# Designing a minibinder for a DUF6194 protein

The target is a DUF6194 domain-containing protein from Actinoplanes.

Target sequence: MADGDMTAPDAAAALAARIMELPGVSMTRIEPGSGMPEYTWGDRFFFAGDDRMRPFATIVGHDVPGFDEQSRLDRPGAYRLNLELGRDEFRRVFGFGPEELAERRPEIDFAAPDRLVPHPAYGVQGWAGVVEPGPATASEIDRLLEHARSRSAARENRRS

Starting binder: GLTPLERIAKWLAIMGAQAYLAKIPGVTVEARQEAYNRLTDAYDDGASEEEIKELIKKIIKEAE

Backbone model:
């Protein structure tokens, strides 16, 4: 199969399988008929260990009207990997902090494939996104997935 | 207890509130952090999805 034949169902599932190889990761996929809004169907949420409250990564396949639509995901096969970096790593990756995102937004192409960008909606909380990850981001995504997982796992150990 | 979907719905509501607050002119980073703490404290204390949504409405009204 040529790389150009991999679609969101295949490519997103392959990415999900890679994330599930990380230590202690669980996943919830939103199914049609679940009662959740249609724009969430098929989305995957990844959790570190027993941290049942906050995901460290997600894979989403739809725009959310009026809220998260700058990546232009409402097209066949489109998906975006999202990662919780936290403030310090966000600044290391982008060269500015989440608090500076508003003034930097005009410089950012949120729809560019295979490029790390702040999350269009959650960047203010230290999240990043990559539309259709590929060769240019592969090494950095591997590192950032482990960073996000480890950070989230450390937070879970503090639960009372 | 809560199902995974119930937890996800609450988390999405909280993150949506944060993104919305960030768009309101004059709302500081500190105010958004306070709102986040209030919402996550309510969630940790067992607030229902409806209770969290009502708290979000209250917080947004205070910010506007």
């Amino acid at each position: 199969m040529a790389d150009g034949d991999m679609t969101a169902p295949d490519a997103a599932a392959a990415l999900a399988a890679r994330i599930m190889e990380l230590p202690g990761v669980s996943m919830t996929r939103i199914e049609p008929g679940s009662g959740m809004p249609e724009y969430t169907w098929g989305d995957r949420f990844f959790f570190a260990g027993d941290d049942r409250m906050r995901p460290f990564a997600t894979i989403v396949g739809h725009d959310v009207p009026g809220f998260d639509e700058q990546s232009r995901l409402d097209r066949p096969g489109a998906y975006r990997l999202n990662l919780e970096l936290g403030r310090d790593e966000f600044r290391r990756v982008f060269g500015f902090g989440p608090e500076e995102l508003a003034e930097r937004r005009p410089e950012i192409d949120f729809a560019a494939p295979d490029r790390l960008v702040p999350h269009p909606a959650y960047g203010v909380q230290g999240w990043a996104g990559v539309v259709e990850p590929g060769p240019a981001t592969a090494s950095e995504i591997d590192r950032l997935l482990e960073h996000a997982r480890s950070r989230s796992a450390a937070r879970e150990n503090r639960r009372s | 207890g809560l199902t995974p979907l119930e937890r996800i719905a609450k988390w999405l509501a909280i993150m949506g509130a944060q993104a919305y607050l960030a768009k309101i002119p004059g709302v500081t980073v500190e105010a958004r952090q306070e709102a986040y703490n209030r919402l996550t404290d309510a969630y940790d204390d067992g607030a229902s999805e409806e209770e969290i949504k009502e708290l979000i409405k209250k917080i947004i009204k205070e910010a506007e």

Every structure and outcome here reflects how a predictive model sees the interface, and none comes from an experiment.

## The start of helix 1 and a site on helix 2

What does L5I do, given that the binder's L5 only grazes target T28, I30, S34 and M36? The mutant scores level with the parent sequence, meaning the best design so far, and is not kept. Isoleucine settles against I30, S34 and M36, but binder R32 loses its hydrogen bond to target Q125, so gains and losses may cancel.

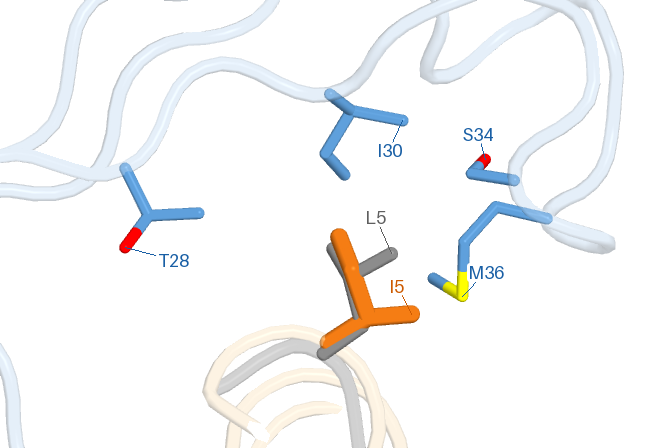
L5I beside target T28, I30, S34 and M36, with the old side chain gray, the new one orange and target residues blue. Throughout, dashed lines are the polar contacts of just the one model drawn; the text counts only contacts that most of the models share.

How does A31E fare, at a helix 2 alanine with no lasting target contact? It is predicted to bind better and becomes the parent sequence. The glutamate makes no lasting contact either, so any benefit is probably indirect, perhaps through the binder's own helix.

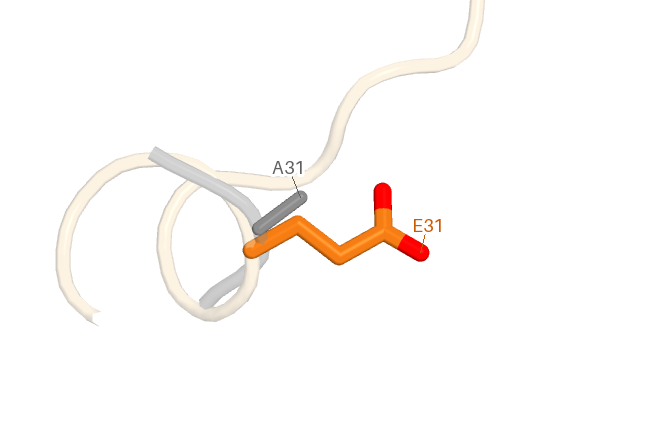
A31E, with no target residue near enough to be drawn.

## The middle of helix 1

Binder L12 rests against target F45, so what follows from L12P? The mutant scores far below the parent sequence. Proline touches F45 and F47, but the binder docks differently. Proline lacks the backbone NH that a helix uses for hydrogen bonding, and here it probably distorts the binding surface.

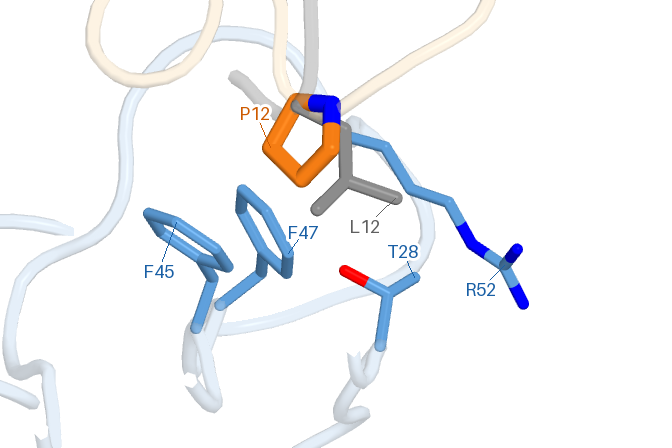
L12P near target T28, F45, F47 and R52, with the old binder laid onto the new pose.

What about W11F, where the binder's tryptophan lies against target F45, R54, P55, Y122 and W127? This change is predicted to diminish binding. Phenylalanine keeps F45, P55 and W127 but misses R54 and Y122, and binder R32 loses its hydrogen bonds to the target. The smaller ring seems unable to span this broad site.

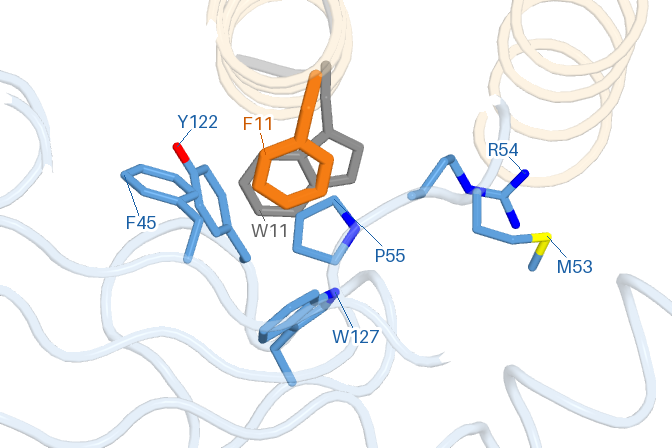
W11F among target F45, R54, P55, Y122 and W127.

Binder I8 nestles among target T28, I30, F45 and F47. How does I8V compare? It is predicted to bind far worse. Valine reaches the same residues, yet farther along the helix, binder W11, A19 and A22 lose contact with target Y122, A121 and V124, respectively. A side chain one carbon smaller may seat the whole helix differently.

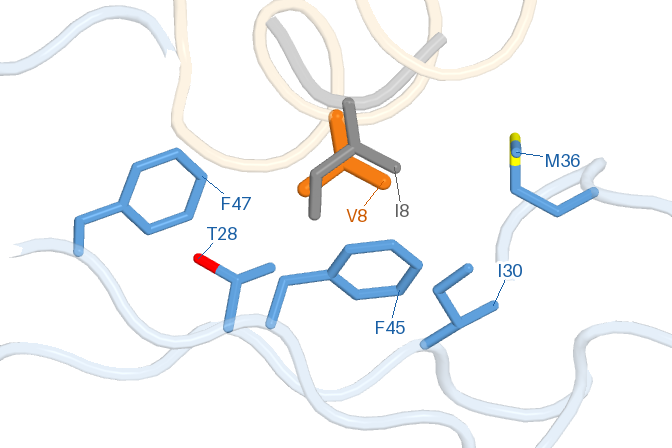
I8V with target T28, I30, F45 and F47.

And what if I8M puts methionine into that same patch? The mutant scores far below the parent sequence. The same neighbors are touched again, while hydrogen bonds from binder R7 to the target's D50 backbone and from binder R32 to target Q125 disappear. The site apparently needs isoleucine's particular size and branching as well as its hydrophobicity.

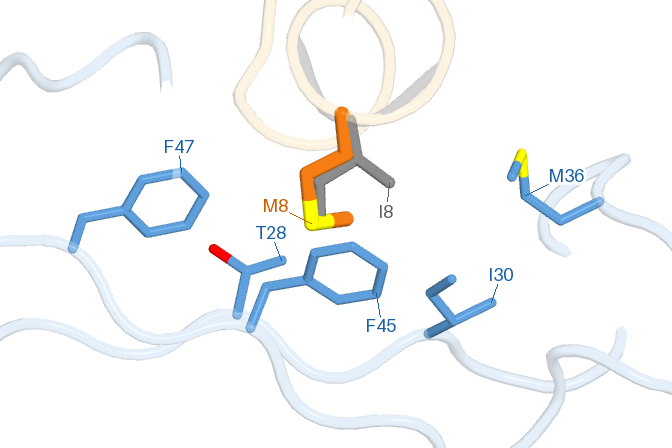
I8M with target T28, I30, F45 and F47.

## The face of helix 2

The binder's T40 leans on target R54. What is the effect of T40G? Predicted binding is worse. Glycine hardly reaches R54, and binder R32 loses its hydrogen bonds to target V124 and Q125. Removing the side chain may make helix 2 too flexible to hold its other contacts.

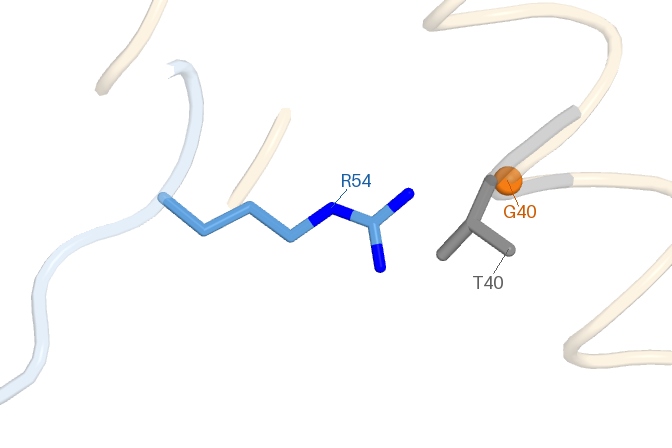
T40G next to target R54.

How does Y43T turn out, when binder Y43 lies against target M53 and hydrogen bonds to its backbone? It scores below the parent sequence. Threonine makes no lasting target contact. Although it keeps a hydroxyl group, it is probably too short to reach the backbone and has no ring to cover the methionine.

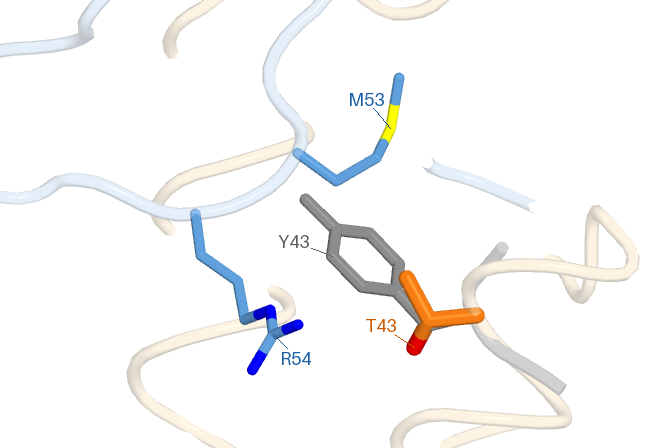
Y43T near target M53 and R54.

Binder R32 touches target V124 and hydrogen bonds to both the V124 backbone and Q125. What does R32Q do? The mutant is predicted to bind worse. Glutamine still touches V124 but makes neither bond, and binder M15 and Q18 lose contact with target Q125. Arginine's reach and hydrogen bond donors likely help hold this loop against the binder.

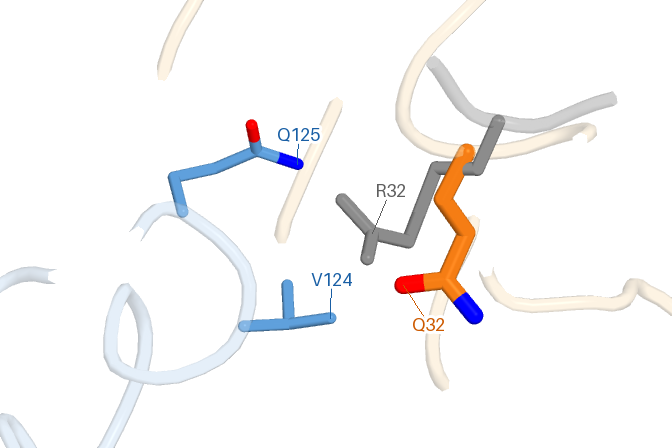
R32Q beside target V124 and Q125.

## Binder positions 8 and 40

What comes of I8F, which offers an aromatic ring where binder I8 meets target T28, I30, F45 and F47? It scores far below the parent sequence, and the binder can no longer be placed with confidence. No new contacts can be trusted, but a rigid ring is plausibly too bulky for a site that fits isoleucine closely.

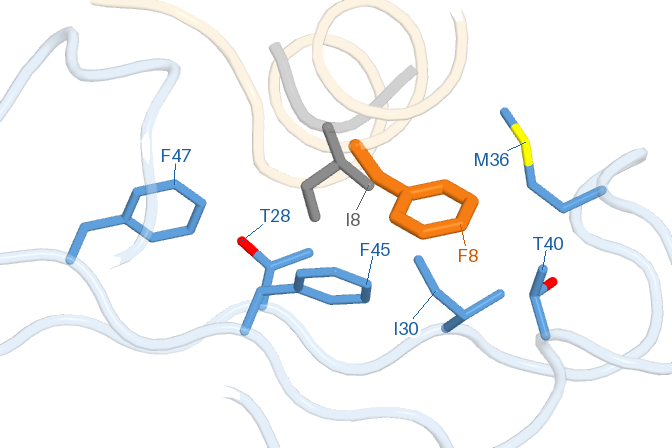
I8F near target T28, I30, M36, F45 and F47.

Where does T40V land, exchanging the binder threonine on target R54 for valine? Predicted binding is about the same, and the parent sequence stays. Valine only brushes R54, so neither that contact nor threonine's hydroxyl looks essential. Together with the glycine result, this suggests that having a side chain here matters more than its polarity.

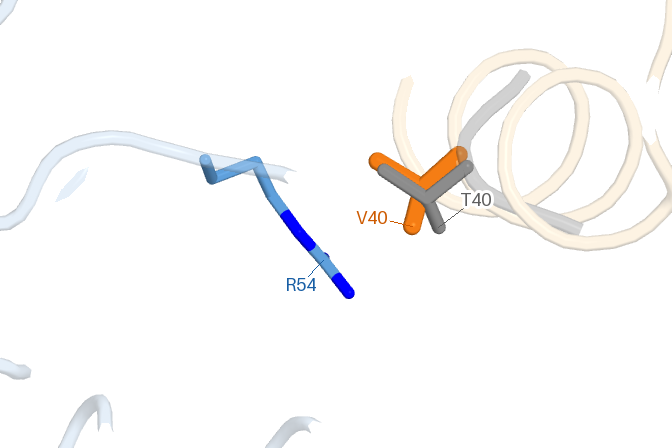
T40V next to target R54.

How does I8Q behave in the spot where binder I8 contacts target T28, I30, F45 and F47? The change is predicted to diminish binding greatly, and no reliable pose emerges. Burying a polar amide among mostly nonpolar neighbors is probably costly, adding a chemical mismatch to the altered shape.

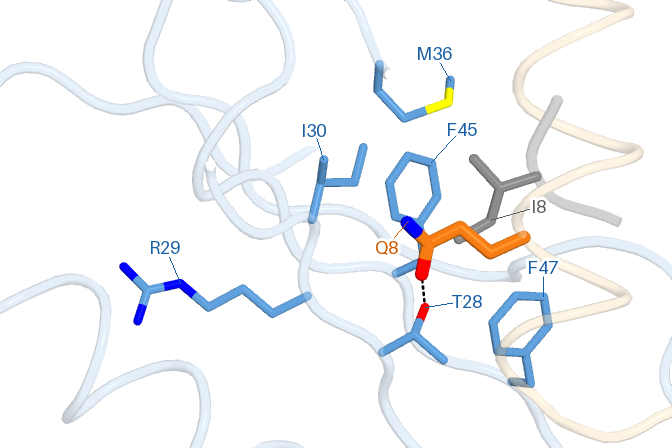
I8Q near target T28, I30, F45 and F47.

## Along both helices

Binder G16 makes only glancing contact with target F67 and Y122. What happens with G16I? The mutant is predicted to bind far worse. Isoleucine does press against F67, but binder W11 and A19 lose target Y122 and A121, and binder R32 loses its bond to the V124 backbone. The added bulk may wedge apart surfaces that glycine allows to approach.

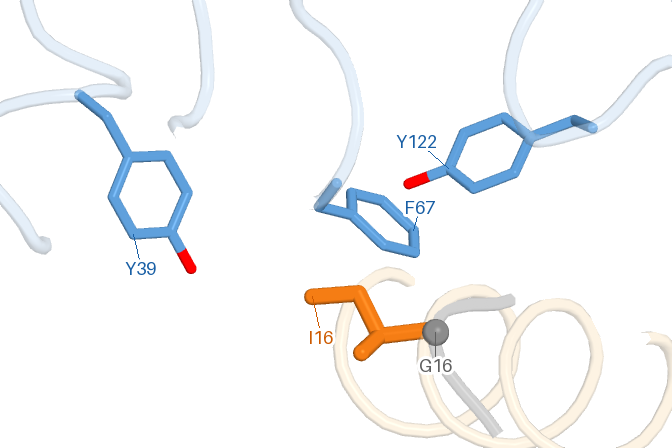
G16I near target Y39, F67 and Y122.

What of D45Y, at a binder aspartate that has no persistent target contact in the parent sequence? It scores far lower. Tyrosine finds no partner either, and binder R32 loses its hold on target V124 and Q125. Local contacts do not explain the drop, though losing a negative charge near the target's arginine-rich C-terminal end may contribute.

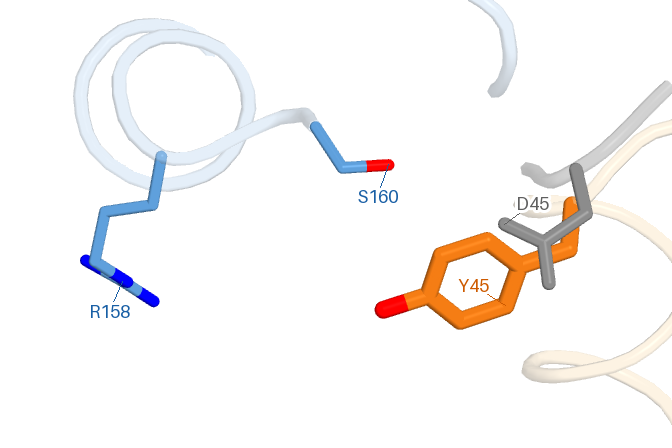
D45Y near target R158 and S160.

Binder A19 sits against target F67 and A121. How does A19P compare? It is predicted to boost binding and joins A31E in the parent sequence. Proline keeps only F67, and some contacts elsewhere are lost, including binder W11 with target Y122. However, binder Q18 now rests on Y122, and binder Q33 hydrogen bonds to target R87 and the V124 backbone. Proline may reshape this part of helix 1 in a way that suits the neighboring loop.

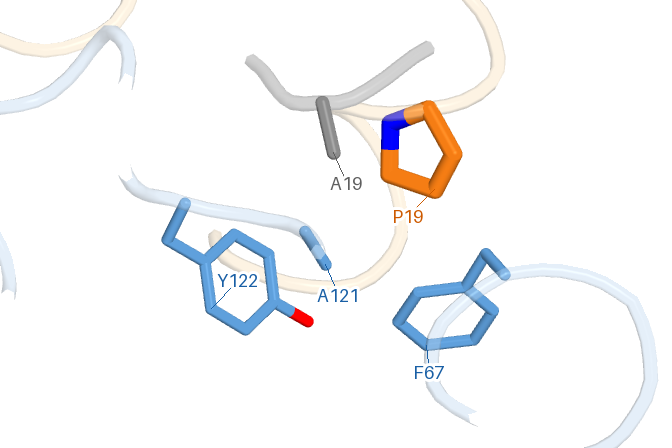
A19P beside target F67, A121 and Y122.

## The target-facing side of helix 1

What does P4W bring, where the binder's proline touches target T28? The mutant scores below the parent sequence. Tryptophan lies against target M36 and P37 instead, and the pose shifts, with binder I8 leaving target T28 and F45 and binder W11 leaving target R54. The large ring seems to gain its contacts at the expense of more valuable ones.

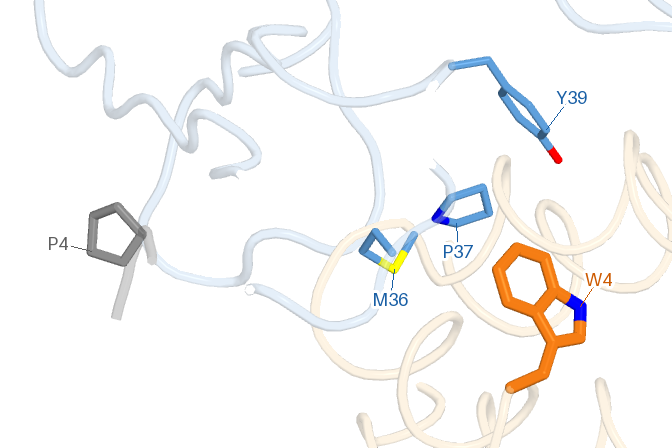
P4W near target M36, P37 and Y39, with the old binder laid onto the new pose.

Binder M15 lies against target Y122 and hydrogen bonds to it through its own backbone. What is the result of M15H? Predicted binding is much worse. Histidine still touches Y122, but the backbone bond goes, as do binder Q18's contact with Y122 and binder Q33's bond to target R87. A stiff, polar ring probably fits here less well than flexible methionine.

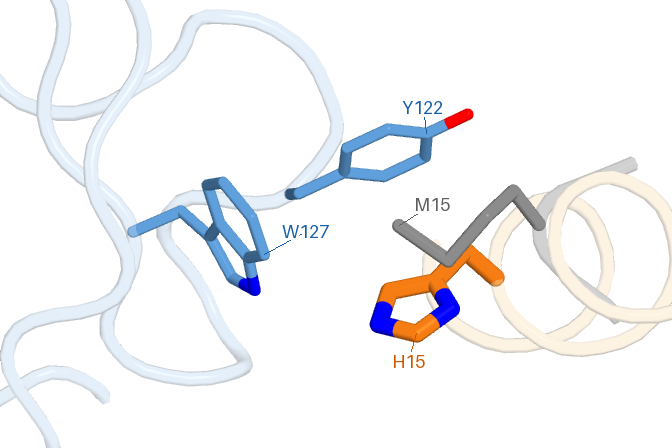
M15H beside target Y122 and W127.

How does R7M fare, given that binder R7 touches target D51 and forms a salt bridge with it? It scores far below the parent sequence. Methionine contacts target S34 instead, and the binder adopts a different pose. An uncharged side chain cannot make the salt bridge, which likely helps orient helix 1.

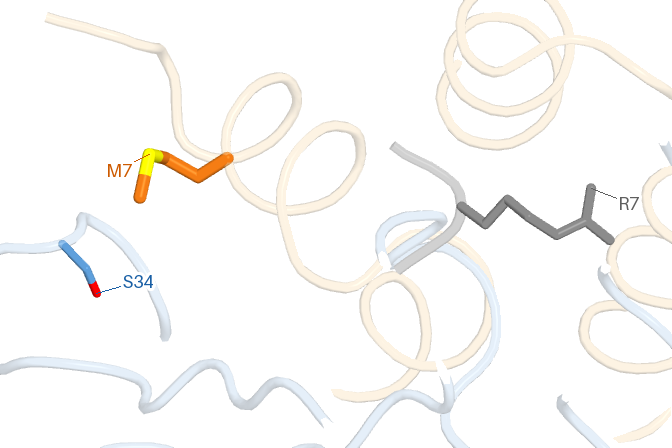
R7M near target S34, with the old binder laid onto the new pose.

## The complex as a whole

The best design carries A19P+A31E. It is predicted to bind far better than the starting binder, and its interface is modelled with confidence.

Final binder: GLTPLERIAKWLAIMGAQPYLAKIPGVTVEERQEAYNRLTDAYDDGASEEEIKELIKKIIKEAE

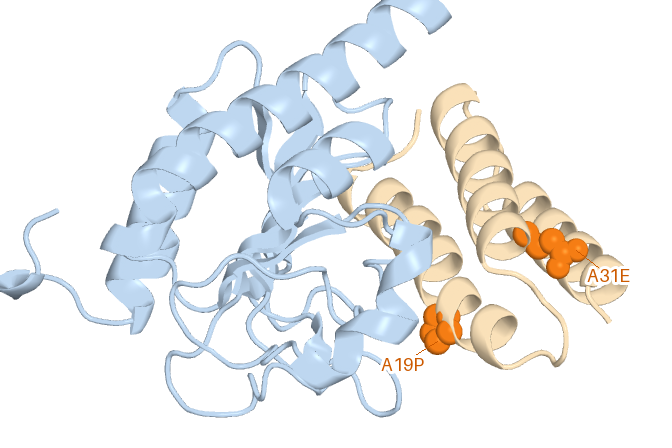
The whole final complex, with the target pale blue, the binder pale orange and the side chains that differ from the start as orange spheres.

## What this target wants from a binder

The predictions favor a closely fitted hydrophobic face on helix 1, with binder I8, W11 and L12 gathered around target F45. Position 8 prefers isoleucine to every smaller, unbranched, aromatic or polar alternative tried, and position 11 prefers tryptophan's broad ring. Farther along, the favored residues are methionine at 15 against target Y122, glycine at 16 and proline at 19 against target F67.

Polar contacts appear to position this face. Binder R7 pairs with target D51, while binder R32 and Q33 engage target V124, with Q33 also reaching target R87. On helix 2, the predictions favor tyrosine at 43 over target M53, threonine or valine at 40, and glutamate at 31 for reasons the contacts leave open. In the final model, binder D41 and D45 form salt bridges with target R159, and binder D44 with target R54 and R155. This argues for keeping that end acidic, although only D45 was varied.

The predictions disfavor added bulk at binder positions 4 and 16, proline at 12, glycine at 40, a shorter side chain at 32 or 43, and loss of charge at 7 or 45. A new local contact is no guarantee of progress, so each change is best judged by what happens across the whole interface.